Target, bacterial carbon monoxide dehydrogenase: MKLENRCLVPASMDKAWALLLDIPQVAPCIPGVQDVESDGENQFKAVMQVRVGPVRLNFSGTINILEQDREKGEAHFHVEAADRKVGGSIRADMTMQLNELSADESELVIVTDTVFMGKIGELGQPIIRRKAKSTLEDFAKNLAKQV

Starting antibody Fv, with heavy (HC) and light (LC) chains each numbered sequentially: VH: EVQLQESGPSLVKPSQTLSLTCSVTGDSDTSDDWSWIRKFPGNKLEYMGYIESSGYANYHPSLKSRISITRDTSKNQHYLQLSSVTTEDTATYYCANDELDYWGEGTLVTVSA VL: DIVLTQSPATLSVTPGDSVSLSCRASQSIFFGLHWYQQKSHESPRLLIKYTSELESGIPSRFSGSGSGTDFTLSINSVETEDFGMYFCQQDYTENETFGGGTKLEIK

The two are predicted to dock like this:
Amino acid sequence: MKLENRCLVPASMDKAWALLLDIPQVAPCIPGVQDVESDGENQFKAVMQVRVGPVRLNFSGTINILEQDREKGEAHFHVEAADRKVGGSIRADMTMQLNELSADESELVIVTDTVFMGKIGELGQPIIRRKAKSTLEDFAKNLAKQV
Amino acid sequence: EVQLQESGPSLVKPSQTLSLTCSVTGDSDTSDDWSWIRKFPGNKLEYMGYIESSGYANYHPSLKSRISITRDTSKNQHYLQLSSVTTEDTATYYCANDELDYWGEGTLVTVSA
Amino acid sequence: DIVLTQSPATLSVTPGDSVSLSCRASQSIFFGLHWYQQKSHESPRLLIKYTSELESGIPSRFSGSGSGTDFTLSINSVETEDFGMYFCQQDYTENETFGGGTKLEIK
Repeated sequence: MKLENRCLVPASMDKAWALLLDIPQVAPCIPGVQDVESDGENQFKAVMQVRVGPVRLNFSGTINILEQDREKGEAHFHVEAADRKVGGSIRADMTMQLNELSADESELVIVTDTVFMGKIGELGQPIIRRKAKSTLEDFAKNLAKQV
Repeated sequence: EVQLQESGPSLVKPSQTLSLTCSVTGDSDTSDDWSWIRKFPGNKLEYMGYIESSGYANYHPSLKSRISITRDTSKNQHYLQLSSVTTEDTATYYCANDELDYWGEGTLVTVSA
Repeated sequence: DIVLTQSPATLSVTPGDSVSLSCRASQSIFFGLHWYQQKSHESPRLLIKYTSELESGIPSRFSGSGSGTDFTLSINSVETEDFGMYFCQQDYTENETFGGGTKLEIK
């Protein structure tokens, strides 16, 4: 499932870039994400509590910074998480593109490609799509407030 | 709350294009994705498709060759066009949000020579 | 497309009776089944979402149950305002569909 979101970040390119790579600050901008801990260079652990329709999910997983290119303003992240109780997992590849608009304003473009596996993938396409879209929208909104 | 209102002609001739407008007013926490549904004589409901806030639209496969859903965000309006209509397209047309918990009043469109 | 079969087509009752309306899906839709009421000259009104979750403002005499392929809308002690059409709808797939409806009418 591929989703895109665009938002304005009221910060310089340098400030916005530093924020994107501060995973302990950025990851909690995703609704329900908690307990973000470093697990090595460019690798982090986190948990996420989320409700999808009548189902409550408790994910645990990892966030990896796969690539960063300050000159292009581009960063790539990989997320893997699982819920043992309901049974299922997600994999997500996230690309963040930061574009300079002015000295004090940047544009952030977030592109995600998420795969839902196991019983989570059986919840139905519209309910998953709606939840994924609202989560990405909330993430972008919360991220913009960090500056 | 959100209010939706359909508008457009109540009579359309066969082979013409049916064109309807949905006007959205009020404050809401609902998504900015909008659907069109129609109800045929005999109480059959058909989901026609939706349009996302981005302008991307998705259509029921049976209508895909004849349907177009578009929007004008500055006017808080979205539009249904259904081409090459026949008498079988006679129905009450509703607009609604994507979650289908806010509906317009509906507008009857009759396709007749 | 997923076919939703509602039964009975018509249900005649006296106010105060308790009733159950059936919706059966042609394949498993898990909990992706919703119930609507439509009275004469009105738009559809959401009653129950995700099989059993009562929509805000809907009287507690309405309830939903089921899973997979077999779903039920129950009305405890029907009131005169409850007469009309009832539809089930699935959004488990992007090709959303409605049932054929059950008419609840006064006996």

All structures and changes in binding described here were computed, and none was checked by experiment.

## Trial 1: LC F30L

The swap LC F30L, in CDR-L1, was predicted to be deleterious. In the parent, the best design so far, LC Phe30 lay against target Glu122. Leucine is also hydrophobic but lacks the broad aromatic face. The variant could not be placed reliably on the target, so its contacts were unknown.

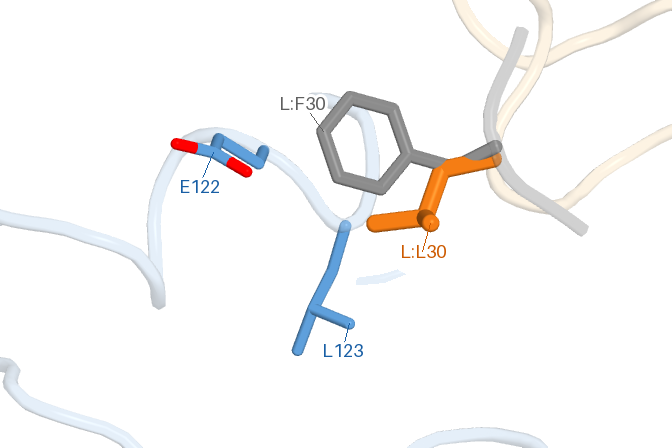
LC F30L beside target Glu122 and Leu123, with the old side chain gray, the new one orange and target residues blue. Only one of the repeated predictions is pictured each time, with dashes for its possible hydrogen bonds; the description keeps to bonds found in a majority of the models.

## Trial 2: HC E52L and LC F30L/E55M

Combining HC E52L with LC F30L/E55M ranked worse than the parent. HC Glu52 in CDR-H2 had formed a salt bridge with target Lys133, which leucine cannot do, while LC Glu55 in CDR-L2 had no stable contact. With three swaps and no dependable model of the complex, the cause stayed unresolved.

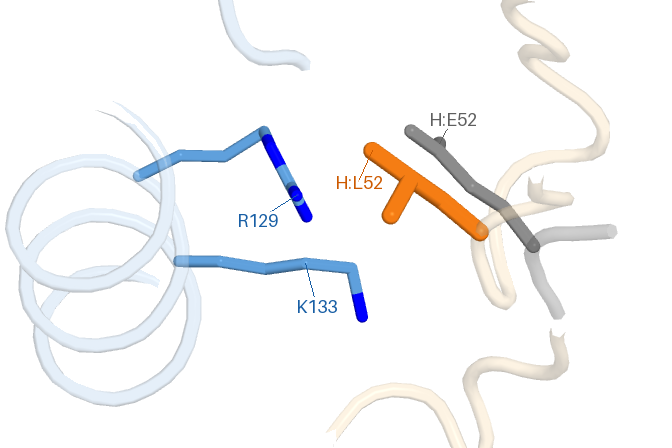
HC E52L with target Arg129 and Lys133.

## Trial 3: LC Y92Q

LC Y92Q, in CDR-L3, was predicted to impair binding. The tyrosine had hydrogen-bonded to the backbone of target Glu122 and packed against Glu122, Leu123 and Gly124. Glutamine can form hydrogen bonds but may cover this stretch less well, although its placement was too uncertain to tell.

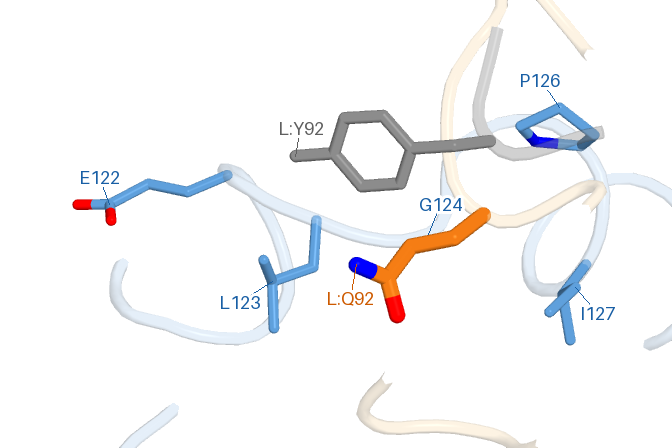
LC Y92Q with target Glu122, Leu123, Gly124, Pro126 and Ile127.

## Trial 4: HC D98E

The predicted effect of HC D98E, in CDR-H3, was negative. HC Asp98 had formed salt bridges with target Arg129 and Arg130, plus a backbone hydrogen bond to Arg130. Glutamate keeps the charge and adds a methylene, so fit may matter here, but no reliable structure showed how. The starting design remained the parent.

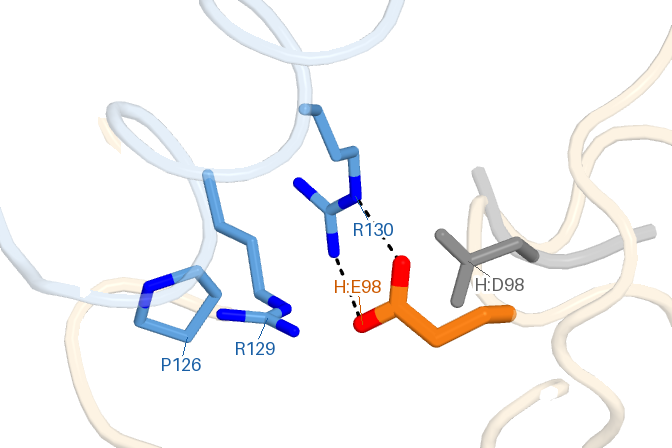
HC D98E with target Pro126, Arg129 and Arg130.

## Trial 5: HC S31N and LC F30L/G32I

With HC S31N and LC F30L/G32I, the modelled interface improved, and this design became the parent. Neither HC Ser31 in CDR-H1 nor LC Gly32 in CDR-L1 had held a stable contact. HC Asn31 now rested on target Asn5, hydrogen-bonded to the backbone of Arg6, and used its own backbone to bond to Lys133. LC Ile32 met target Ile127, and LC Leu30 met target Leu123.

Nearby, HC Asp29 and Asp33 gained salt bridges to target Lys141 and Arg129, respectively, though HC Asp32 approached the like-charged target Glu137. Since LC F30L alone had ranked worse, the gain probably depended on one or both of its companions.

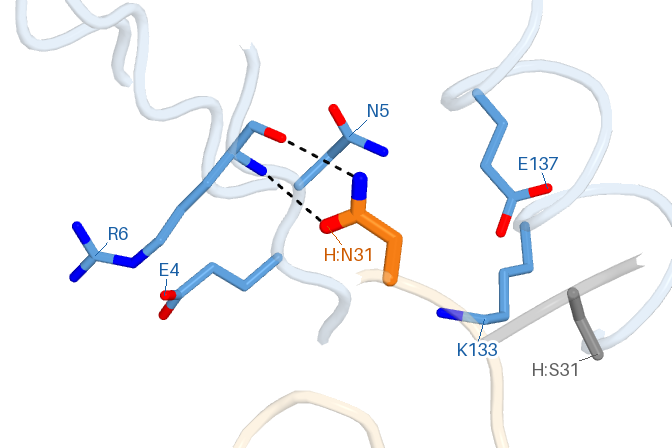
HC S31N, with the old binder laid onto the new pose, near target Asn5, Arg6, Lys133 and Glu137.

## Trial 6: HC N31I/D98E and LC Y92I

HC N31I/D98E with LC Y92I ranked far worse. Isoleucine's side chain cannot supply the hydrogen bonds that HC Asn31 and LC Tyr92 had made to the target backbone at Arg6 and Glu122, and HC D98E had already ranked worse alone. These costs may have accumulated, but the new contacts could not be determined.

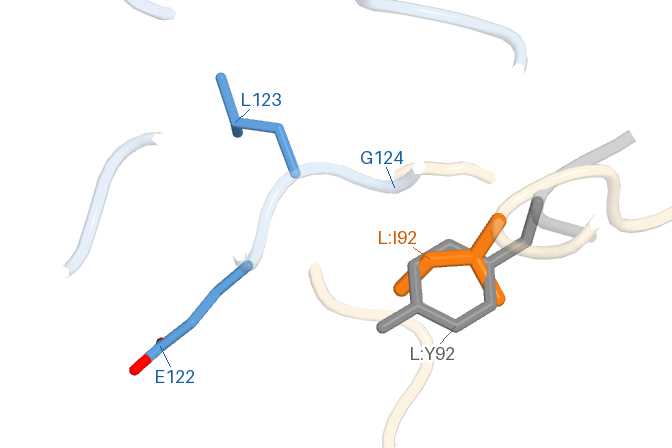
LC Y92I with target Glu122, Leu123 and Gly124.

## Trial 7: HC N31L/D32Y and LC F31M

Together, HC N31L/D32Y and LC F31M were predicted to be deleterious. They removed the acid near target Glu137, but also the amide of HC Asn31 and the ring of LC Phe31, which had covered target Pro54, Val55, Leu123 and Ile127. Those losses may have outweighed any relief from repulsion; there was no trustworthy structure to check.

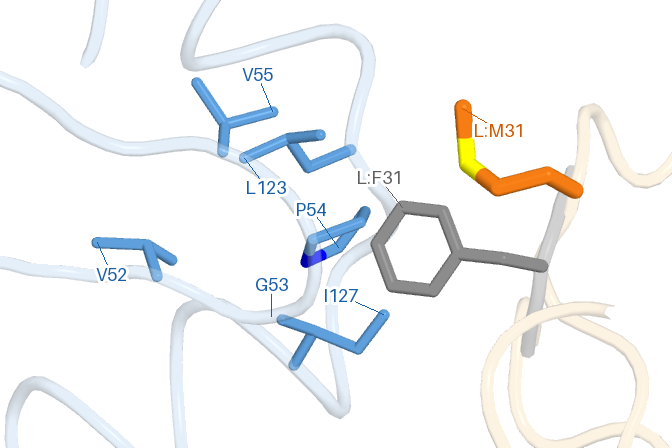
LC F31M with target Pro54, Val55, Leu123 and Ile127.

## Trial 8: HC D33S and LC Y92F/T93S

The predicted effect of HC D33S with LC Y92F/T93S was strongly negative. HC Asp33 in CDR-H1 had paired with target Arg129 and Lys133, whereas LC Thr93 only grazed target Pro126. Serine cannot keep those salt bridges, and phenylalanine lacks tyrosine's hydrogen-bonding hydroxyl. Either loss could have mattered, but the variant's position on the target was unresolved.

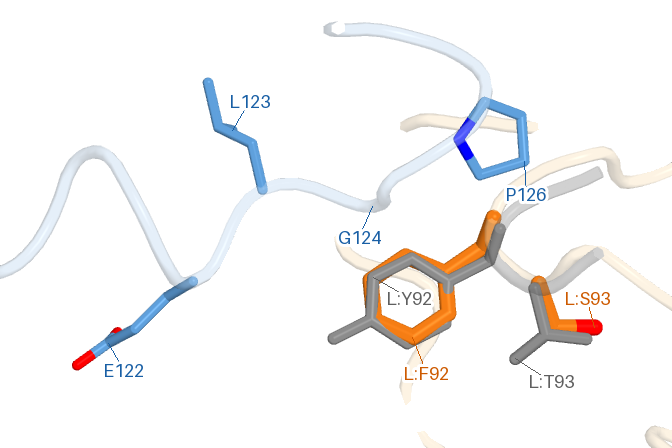
LC Y92F/T93S with target Glu122, Leu123, Gly124 and Pro126.

## Trial 9: LC Y92K

LC Y92K was predicted to improve binding and was carried forward. The contacts did not explain this well: tyrosine's hydrogen bond and packing gave way to a lysine that only brushed target Glu122 through Pro126. HC Glu52 replaced HC Tyr50 in packing against target Arg129, and HC Asp29 lost its salt bridge. A positive charge near target Glu122 might have helped, which would fit the poorer ranking of neutral glutamine.

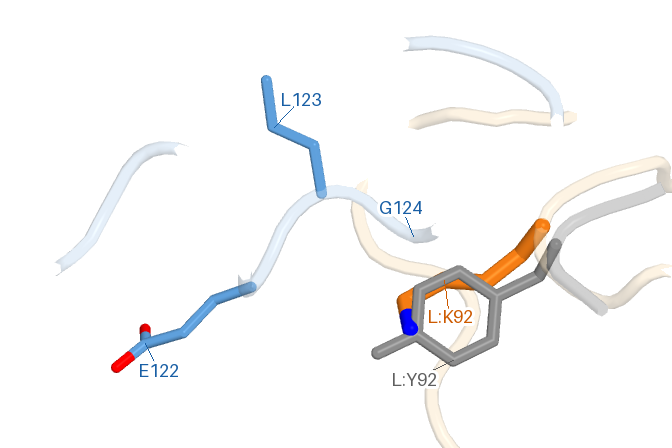
LC Y92K with target Glu122, Leu123 and Gly124.

## Trial 10: HC E52L

On its own, HC E52L ranked better and joined the parent. HC Glu52 had by now been salt-bridged to target Arg129; leucine gave up that bridge but kept the packing. HC Tyr50 returned to target Arg129, HC Ser53 hydrogen-bonded to target Lys133, and LC Phe31 reached target Gly53. HC Asp33 lost its bridge to target Arg129 and its packing against Lys133.

Arginine's hydrocarbon stem may suit a nonpolar neighbor, which costs less to strip of water than an acid. This swap had also appeared in trial 2, so a rejected combination need not rule out its members.

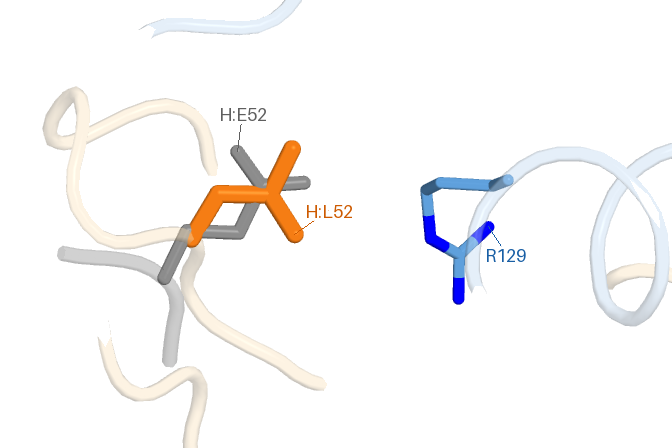
HC E52L with target Arg129.

## Trial 11: LC L30V

The modelled interface deteriorated with LC L30V. Leucine had packed against target Leu123, but valine made no lasting contact. Being one carbon shorter, it probably could not reach this edge of the hydrophobic patch.

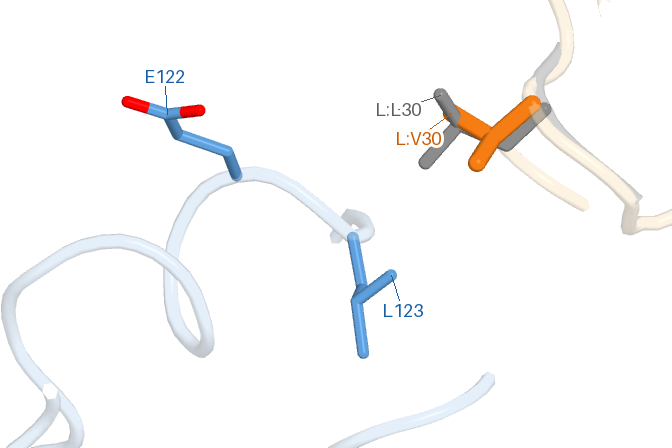
LC L30V with target Glu122 and Leu123.

## Trial 12: HC Y50D/D98E and LC Y50W

HC Y50D/D98E with LC Y50W was predicted to impair binding severely. HC Tyr50 in CDR-H2 had packed against and hydrogen-bonded to target Arg129; aspartate did neither. HC Glu98 kept the parent's interactions, and LC Trp50 in CDR-L2 retained target Ile127 while adding Gly53.

LC Asp91 gained packing against target Arg130, but HC Leu52, LC Phe31 and LC Lys92 lost contacts with target Arg129, Gly53 and Glu122, respectively. Reduced packing around target Arg129 was a plausible cause, though no swap was isolated here.

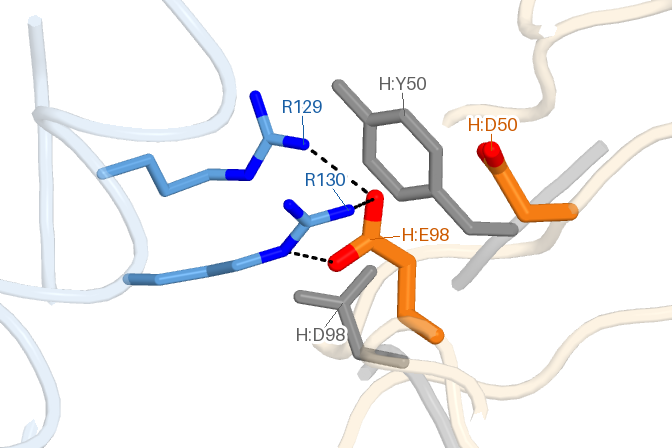
HC Y50D/D98E with target Arg129 and Arg130.

## Trial 13: LC F31E

LC F31E ranked far worse than the parent. The ring had spanned target Gly53, Pro54, Val55, Leu123 and Ile127, whereas glutamate kept only Pro54. LC Lys92 also lost its hydrogen bond to the target backbone. This single swap suggests that the nonpolar patch needs broad hydrophobic cover and tolerates an acid poorly.

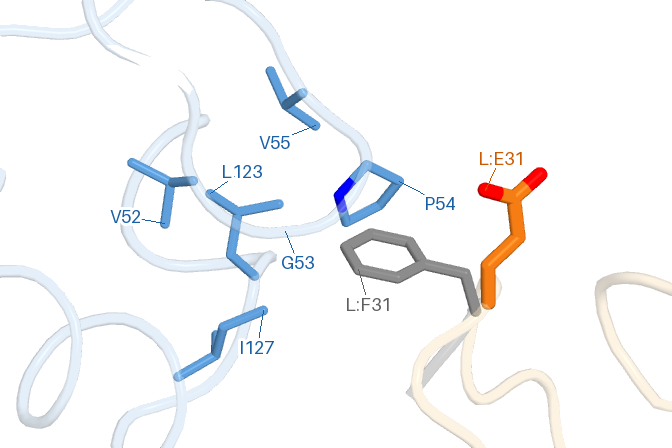
LC F31E with target Gly53, Pro54, Val55, Leu123 and Ile127.

## Trial 14: LC K92Y

The reversion LC K92Y was predicted to be deleterious. In this parent, lysine hydrogen-bonded to the backbone of target Glu122. Tyrosine kept that bond and added packing against Leu123 and Gly124. At target Lys133, HC Asp33 gained packing while HC Ser53 lost its hydrogen bond. The outcome agreed with trial 9, and showed that more local contact need not mean a better ranking.

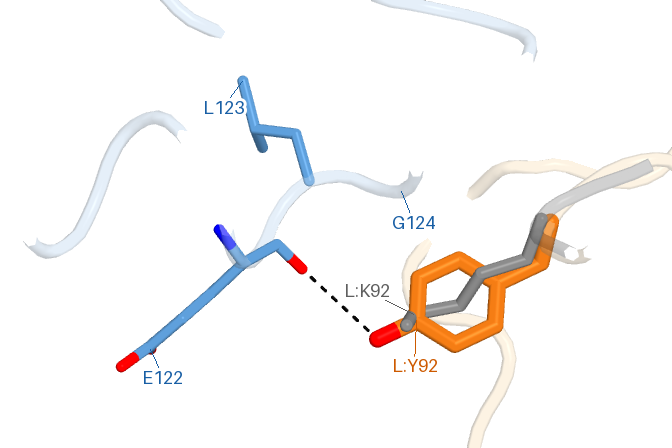
LC K92Y with target Glu122, Leu123 and Gly124.

## Trial 15: HC G55L and LC S52F/E96Y

HC G55L with LC S52F/E96Y was predicted to be beneficial, and all three swaps were kept. In CDR-L2, LC Phe52 reached target Pro54, where serine had made no stable contact. In CDR-L3, LC Tyr96 traded glutamate's salt bridge to target Arg130 for packing against Pro126 and hydrogen bonds to Arg129 and Arg130. HC position 55 in CDR-H2 had no persistent contact before or after.

HC Asp33 and Glu99 gained packing against target Lys133 and Arg130, respectively. Against that, HC Asp29 neared the like-charged target Glu137, HC Asn31 lost its bond to target Arg6, and HC Tyr50 and LC Phe31 stopped packing against target Arg129 and Gly53. The new rings may explain the net gain, but their shares could not be separated.

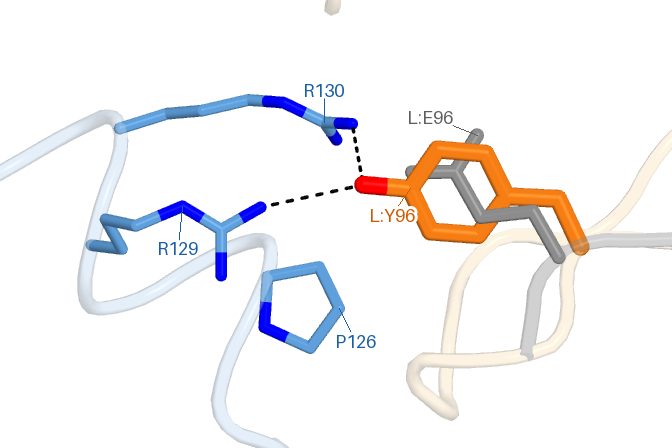
LC E96Y with target Pro126, Arg129 and Arg130.

## The resulting design

The best design carried HC S31N/E52L/G55L and LC F30L/G32I/S52F/Y92K/E96Y. It ranked far better than the start, with a confidently predicted interface.

Its sequences: VH: EVQLQESGPSLVKPSQTLSLTCSVTGDSDTNDDWSWIRKFPGNKLEYMGYILSSLYANYHPSLKSRISITRDTSKNQHYLQLSSVTTEDTATYYCANDELDYWGEGTLVTVSA VL: DIVLTQSPATLSVTPGDSVSLSCRASQSILFILHWYQQKSHESPRLLIKYTFELESGIPSRFSGSGSGTDFTLSINSVETEDFGMYFCQQDKTENYTFGGGTKLEIK

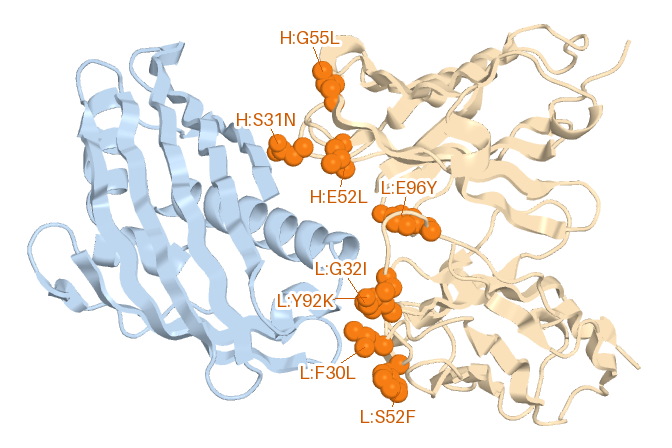
The final complex, with the target pale blue, the binder pale orange and side chains that differ from the start as orange spheres.

## What the predictions favor

At the target's basic helix face of Arg129, Arg130 and Lys133, the predictions favored a mix of charge and packing. HC Asp33 and Asp98 and LC Asp91 and Glu94 supplied salt bridges, while HC Asn31, Leu52 and Ser53 and LC Tyr96 added uncharged contacts.

Over target Pro54, Val55, Leu123 and Ile127, they favored large hydrophobic side chains: LC Phe31, surrounded by LC Leu30, Ile32, Tyr50 and Phe52. Beside target Glu122, lysine was the preferred residue tried at LC 92.

Single swaps argued against an acid at LC 31, shortening LC 30 to valine, lengthening HC Asp98, and glutamine at LC 92. Removing HC Asn31, Asp33 or Tyr50 also looked best avoided, though that evidence came only from combined swaps.